Engineer: The target is an HPt domain-containing protein from Hydrogenimonas.

Target sequence: MGIRNRLERQFDYDIVDEFLDHFDVMTEVMEPTIISLEKEDVREEKINELFRIFHNIKSASSFLKLDRLHLLSELAEETMERLRENPDAVSEELIDWLLLVSDQFRSWYAEISGDGELEDINPKILLVPQIG

Starting minibinder: GVARAIVERKGLSLDDVKDAHRPIAEFLEANHPDVAEETAARVERLEDEGASDDEIRDHLVGTIDRLIEVAESSDDQEYKDAAEKAKGVLESR

Modelled complex:
Amino acid sequence: MGIRNRLERQFDYDIVDEFLDHFDVMTEVMEPTIISLEKEDVREEKINELFRIFHNIKSASSFLKLDRLHLLSELAEETMERLRENPDAVSEELIDWLLLVSDQFRSWYAEISGDGELEDINPKILLVPQIG
Amino acid sequence: GVARAIVERKGLSLDDVKDAHRPIAEFLEANHPDVAEETAARVERLEDEGASDDEIRDHLVGTIDRLIEVAESSDDQEYKDAAEKAKGVLESR
Repeated sequence: MGIRNRLERQFDYDIVDEFLDHFDVMTEVMEPTIISLEKEDVREEKINELFRIFHNIKSASSFLKLDRLHLLSELAEETMERLRENPDAVSEELIDWLLLVSDQFRSWYAEISGDGELEDINPKILLVPQIG
Repeated sequence: GVARAIVERKGLSLDDVKDAHRPIAEFLEANHPDVAEETAARVERLEDEGASDDEIRDHLVGTIDRLIEVAESSDDQEYKDAAEKAKGVLESR
């Protein structure tokens, strides 16, 4: 019995389905949004978009008691807040780190939707790039 | 975080924090050698740039706190053991 089944026992099926539909969309747009940070003319817009994505994941994961998702989304949201204050700090290293974050969320989406078990946070995520 | 609170409360030195970081470094070397290499490189870079003992200590405290947070959500007992050892070293000083 996996993580999706446990969520459905604790919460309304409709709540879990809505979360997964929204999480699917958020993880699908995350990578192209991160890559767009390379483009100076849209950088601030995409930072704001990523902030909103991570904020939404943080809120939903807090409600559903998904501690791993909450921890990573909080870290990513805080990173986007610092980047919002200094958009010129966008670097290849930061983009690579955000792509690791995106990969982790996409893996977790697959694990939840397939009623598997959540893998541990990739330890490379501990290596948050310096901003400012 | 837990490590920062202990370090600030007790006024712990860079040497104390380095001792607490050792179980984390050992865990990373055994389980995630690419991460271990990068964490060591960041400390070396700070030393080469002339960072103060306080700056290096604060960097390491951040690493310890991040590991502790990840370990709390982890199923990996070695991860949890490294975090507990680090906390134990800090508390013993």

Analyst: All structures and binding effects here are computed predictions, not measurements.

Engineer: The binder's Val35 rests on target Pro123, Lys124 and Leu127. Its Arg42 salt-bridges target Glu93 and hydrogen-bonds to the backbone of Leu127 and Val128. Which direction does affinity move with V35G plus R42K?

Analyst: Downward, in the prediction. No reliable pose emerges, so contacts cannot explain it. Glycine may give up packing, and lysine may not reproduce arginine's hydrogen bonds.

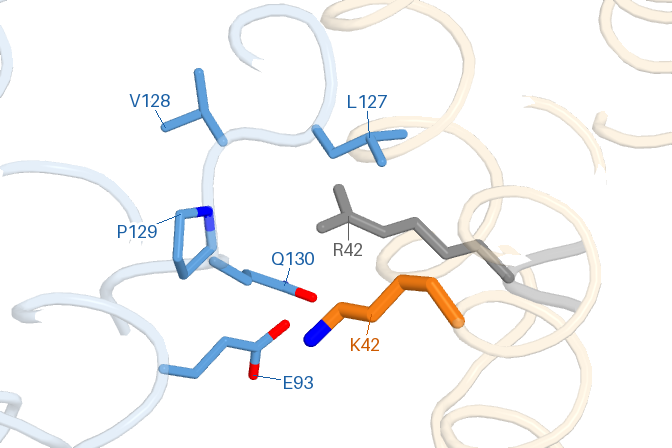
R42K near target Glu93, Leu127 and Val128, with the old side chain gray, the new one orange and target residues blue. Each close-up shows one of several predicted models, with close polar atoms joined by dashes; the discussion ignores those that don't recur across predictions.

Engineer: The binder's His32, in a loop, touches target Pro123. Does H32Y leave binding intact?

Analyst: Yes, predicted binding is essentially untouched. Tyrosine meets the same proline, so either ring seems to serve, though binder Val35 loses target Leu127. The starting design remains the parent, our best so far.

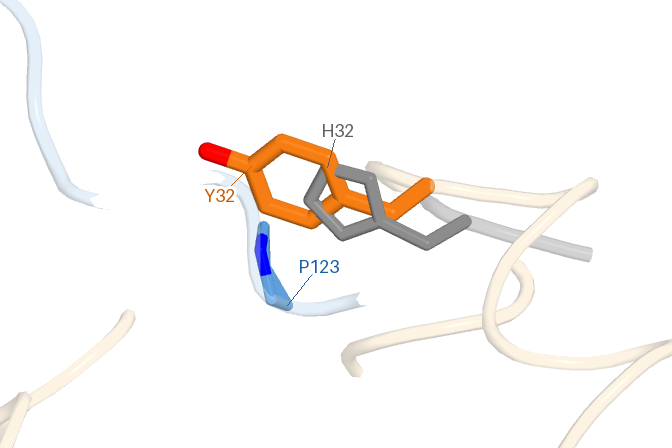
H32Y beside target Pro123.

Engineer: Val70, on the binder's fourth helix, touches target Leu126. Can the V70F design out-bind the parent?

Analyst: Yes, by a large predicted margin, and it becomes the parent. Phenylalanine keeps Leu126 and reaches target Leu71, Leu75, Ile121 and Ile125, probably filling a hydrophobic hollow too deep for valine.

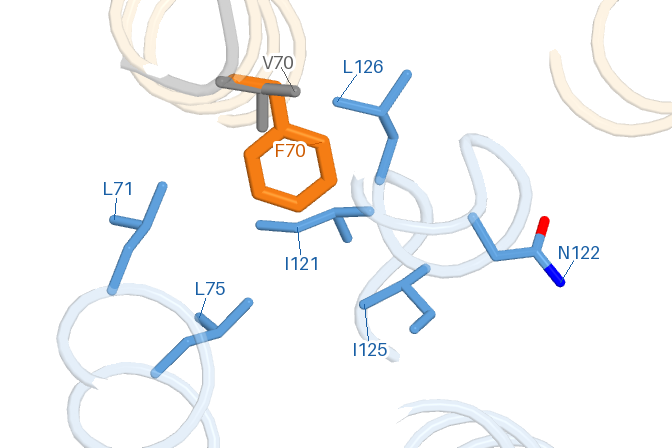
V70F among target Leu71, Leu75, Ile121, Ile125 and Leu126.

Engineer: F70I replaces that ring, and Y79I replaces a binder tyrosine grazing target Pro123 and Leu126. Where does affinity go with both?

Analyst: Downward, as modelled. Ile70 retains only target Ile121 and Leu126, and Ile79 makes no lasting contact. Poorer filling of the hollow is plausible, though either swap could contribute.

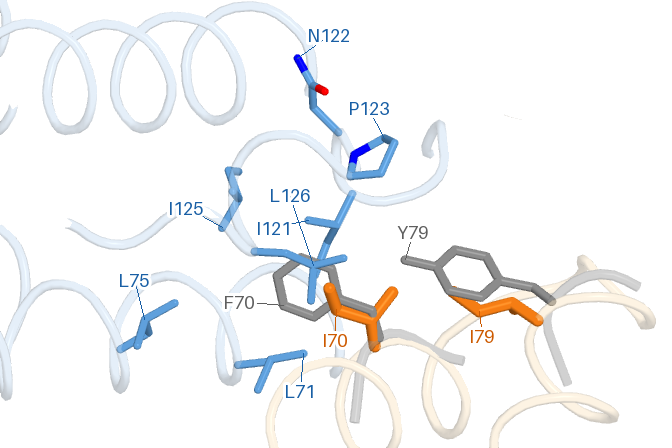
F70I and Y79I near target Ile121, Pro123 and Leu126.

Engineer: Binder Arg42 pairs with target Glu93, while binder Arg66 lies against target Leu75, Leu126 and Val128 and bonds to Leu126's backbone. Does R42Y with R66E leave binding intact?

Analyst: No, predicted binding is severely impaired, with no dependable pose. Removing both arginines probably sacrifices the salt bridge and their hydrogen bonds to the target's backbone.

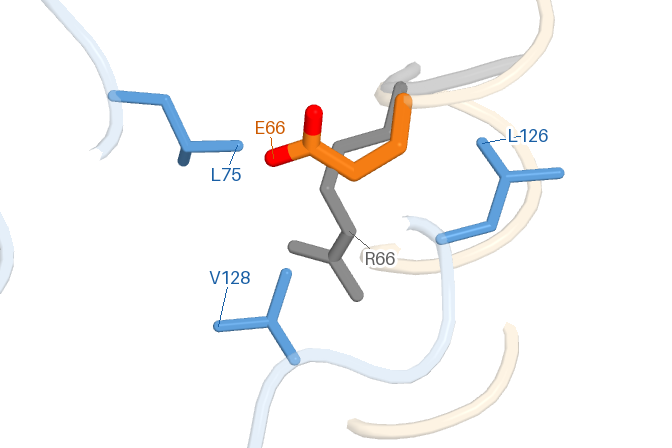
R66E near target Leu75, Leu126 and Val128.

Engineer: Lys85, on the binder's fifth helix, has no persistent target contact. Can K85E beat the parent?

Analyst: No, the prediction is a tie. Glutamate finds no partner either, which likely explains why reversing the charge matters so little.

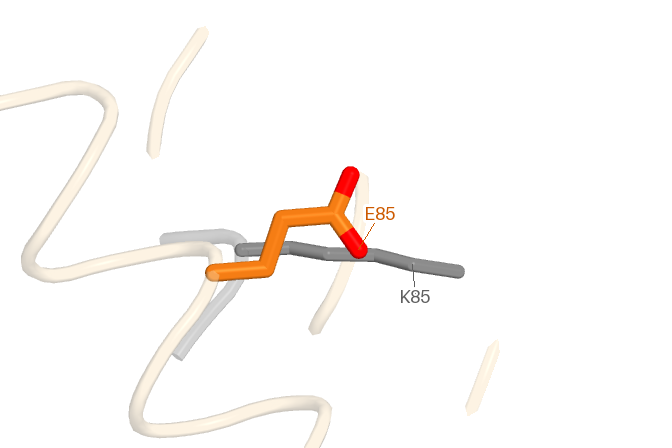
K85E, with no target residue close enough to draw.

Engineer: Binder Ser73, on the fourth helix, hydrogen-bonds through its backbone to target Arg68. Which way does S73V move affinity?

Analyst: Upward, by the prediction, so the swap is kept. Valine preserves that bond and nestles against target Asp67, Arg68 and Leu71, apparently extending the nonpolar packing beside binder Phe70.

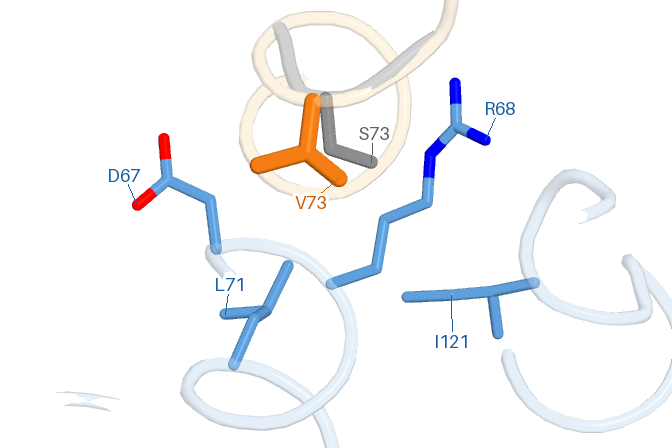
S73V beside target Asp67, Arg68 and Leu71.

Engineer: Asp34, on the binder's third helix, salt-bridges target Lys124. Does binding survive D34T?

Analyst: Yes, computed binding is about the same, and the parent stays. Threonine makes no stable target contact, suggesting the bridge is worth little, as is common where water competes for charges.

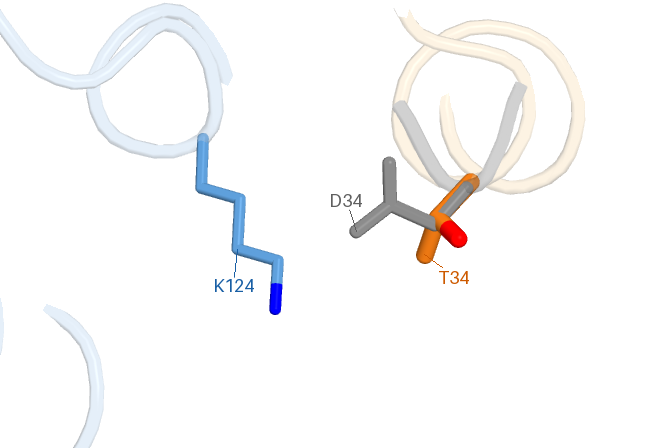
D34T near target Lys124.

Engineer: H32W and D34Q change the binder's partners for target Pro123 and Lys124. Can this design out-bind the parent?

Analyst: No, it is predicted to fall short. Trp32 still meets Pro123, and Gln34 hydrogen-bonds to Lys124. Since D34T shed the salt bridge harmlessly, tryptophan's bulk is a suspect, but the contacts don't settle it.

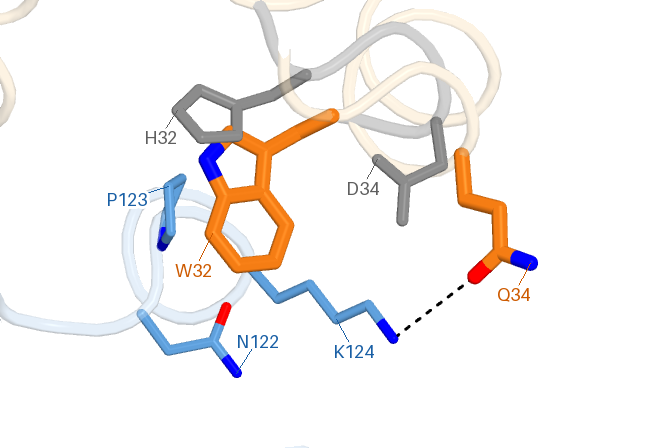
H32W and D34Q near target Pro123 and Lys124.

Engineer: Ser74, in a binder loop, hydrogen-bonds to target Asp120. Which direction does affinity take with S74W?

Analyst: Sharply downward, as computed. Without a trustworthy pose the cause is uncertain, but tryptophan's broad double ring may not fit this spot.

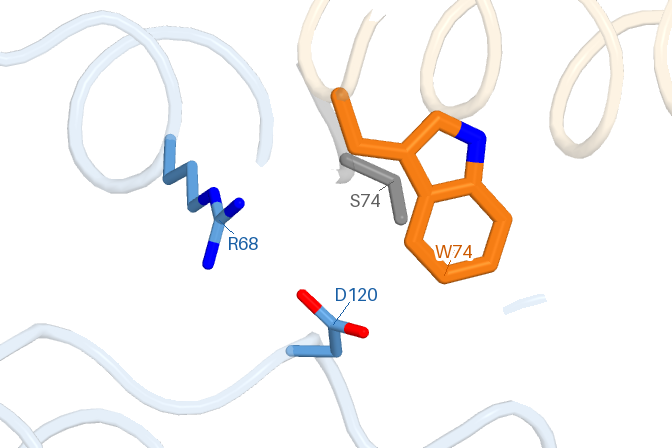
S74W near target Arg68 and Asp120.

Engineer: Binder Asp34 and Asp75 salt-bridge target Lys124 and Arg68, respectively. Does D34E with D75Y leave binding intact?

Analyst: No, it impairs predicted binding. Glu34 keeps its bridge, while Tyr75 leans on Arg68 and bonds through its backbone to target Asp120. The lost charge pair at position 75 is the likelier cause, though it isn't isolated.

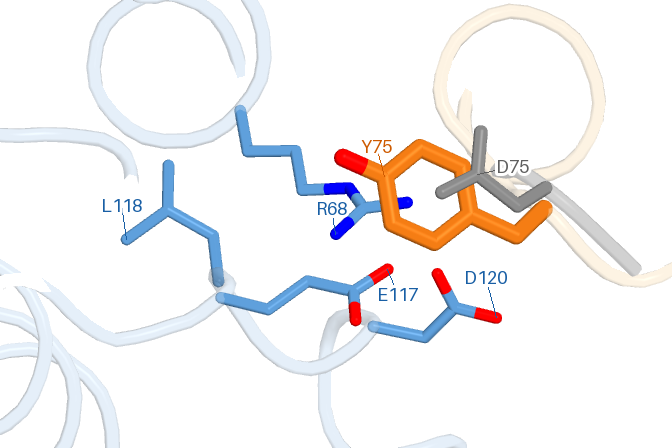
D75Y near target Arg68, Glu117 and Asp120.

Engineer: Can D75K alone, replacing that same partner of target Arg68, outdo the parent?

Analyst: No, its modelled binding is weaker. Lysine gains a salt bridge to target Glu117 and a backbone bond to Asp120, but these apparently don't repay replacing a negative charge near Arg68 with a positive one.

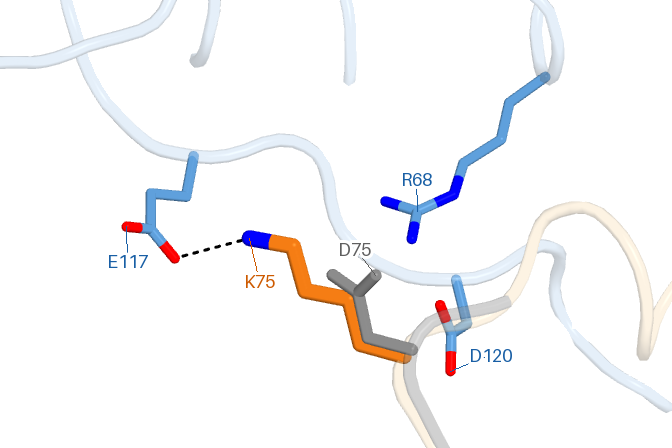
D75K among target Arg68, Glu117 and Asp120.

Engineer: The binder's loop residue Asp76 sits near target Asp120, a like charge. Where does D76S move affinity?

Analyst: Nowhere; predicted affinity stays put, as does the parent. Serine only brushes Asp120, so any repulsion it relieves is probably mild.

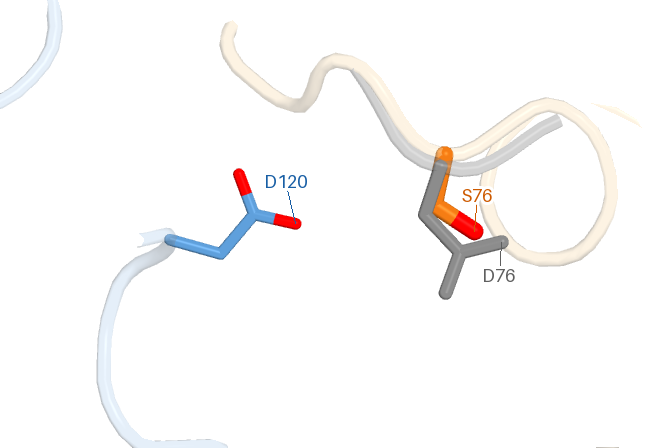
D76S near target Asp120.

Engineer: Binder Leu28, on the second helix, skims target Leu126, and binder Val73 contacts target Asp67, Arg68 and Leu71. Does binding withstand L28A plus V73I?

Analyst: No, the predicted loss is large. Ile73 keeps valine's contacts and Ala28 loses only a light touch, which hardly explains it. Alanine might undermine the binder's core, or isoleucine might crowd the interface.

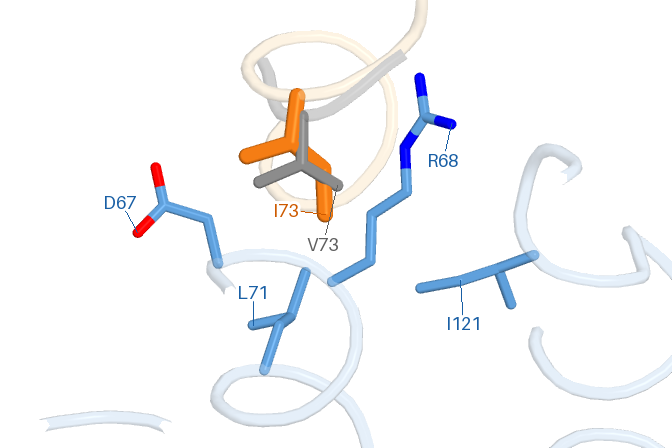
V73I beside target Asp67, Arg68 and Leu71.

Engineer: Binder Thr39 grazes target Leu127 from the third helix, and binder Leu67 presses on target Leu126 from the fourth. Can T39Q with L67S out-bind the parent?

Analyst: Yes, it is expected to, and both swaps carry forward. Gln39 lightly touches Leu126 and Leu127, while Ser67 just reaches Leu126. Binder Glu38 no longer sits near target Glu93, possibly easing repulsion, but the contacts offer no clear explanation.

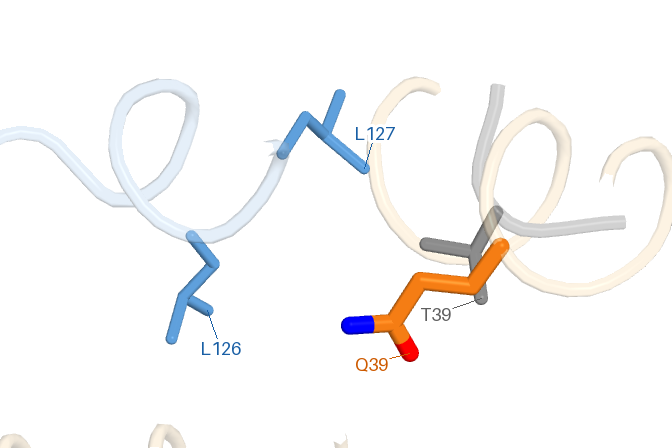
T39Q near target Leu126 and Leu127.

Engineer: Binder Thr63, on the fourth helix, lacks a steady target partner, and binder Asp76 now brushes target Asp120. Which way does affinity go with T63F plus D76S?

Analyst: Upward in the prediction, making this the parent. Phe63 settles against target Leu126, while Ser76 remains at the fringe of Asp120. D76S alone tied on an earlier parent, so the new hydrophobic contact probably supplies the gain.

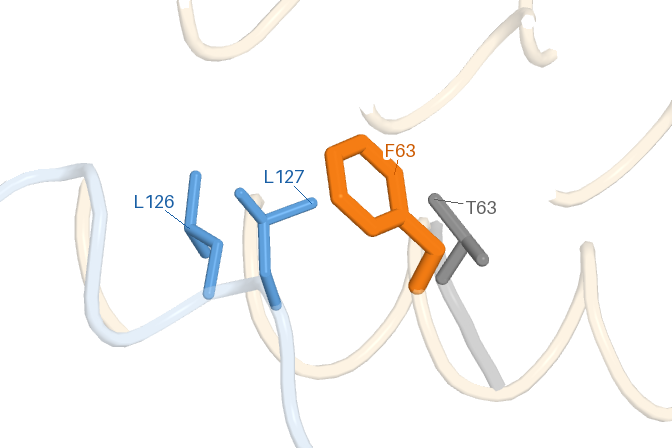
T63F near target Leu126 and Leu127.

Engineer: Binder Ser74 still hydrogen-bonds to target Asp120. Does S74Y leave binding intact?

Analyst: Yes, modelled binding is essentially unchanged, so the parent stands. Tyrosine lies against target Asp120 and Ile121 and bonds to Ile121's backbone, perhaps offsetting the loss of binder Asp75's bridge to target Arg68. Its single ring may fit where tryptophan's pair does not.

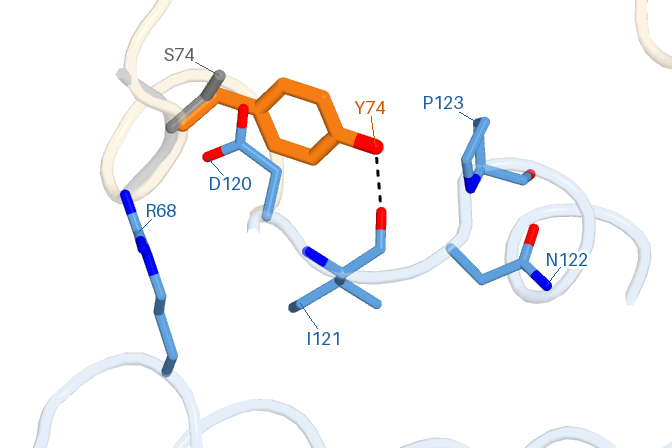
S74Y near target Arg68, Asp120 and Ile121.

Engineer: Which design is best overall?

Analyst: The one carrying T39Q, T63F, L67S, V70F, S73V and D76S. It is predicted to bind far better than the start, with a confidently modelled interface.

Its sequence: GVARAIVERKGLSLDDVKDAHRPIAEFLEANHPDVAEEQAARVERLEDEGASDDEIRDHLVGFIDRSIEFAEVSDSQEYKDAAEKAKGVLESR

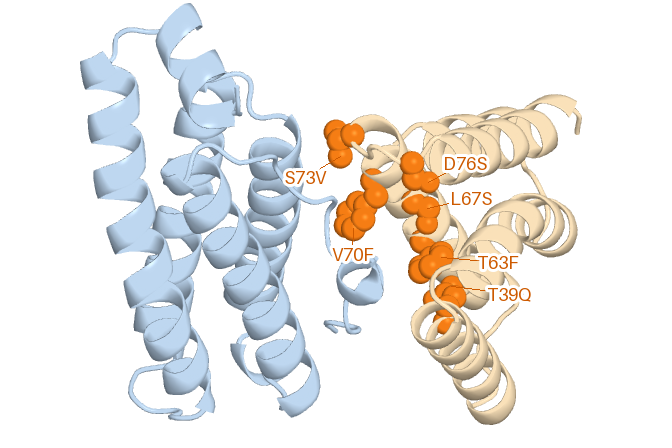
The final complex, with the target pale blue, the binder pale orange and side chains that differ from the start as orange spheres.

Engineer: What does this target want from a binder?

Analyst: The predictions favor hydrophobic packing from the binder's fourth helix. Above all, that means Phe70 among target Leu71, Leu75, Ile121, Ile125 and Leu126, supported by a compact valine at 73 and probably phenylalanine at 63. Gln39 and Ser67 are favored as a pair.

Around that patch, they favor keeping binder Arg42 and Arg66 to hydrogen-bond to the target's backbone, an acid at 75 facing target Arg68, and serine or tyrosine at 74. Binder Leu28 and Val35 seem worth retaining, although they, like the arginines, change only in paired swaps. Binder positions 32, 34, 76 and 85 each tolerate a single swap.

The predictions argue against tryptophan at 74 and lysine at 75 and, less certainly, against tryptophan at 32 or a smaller side chain at 70.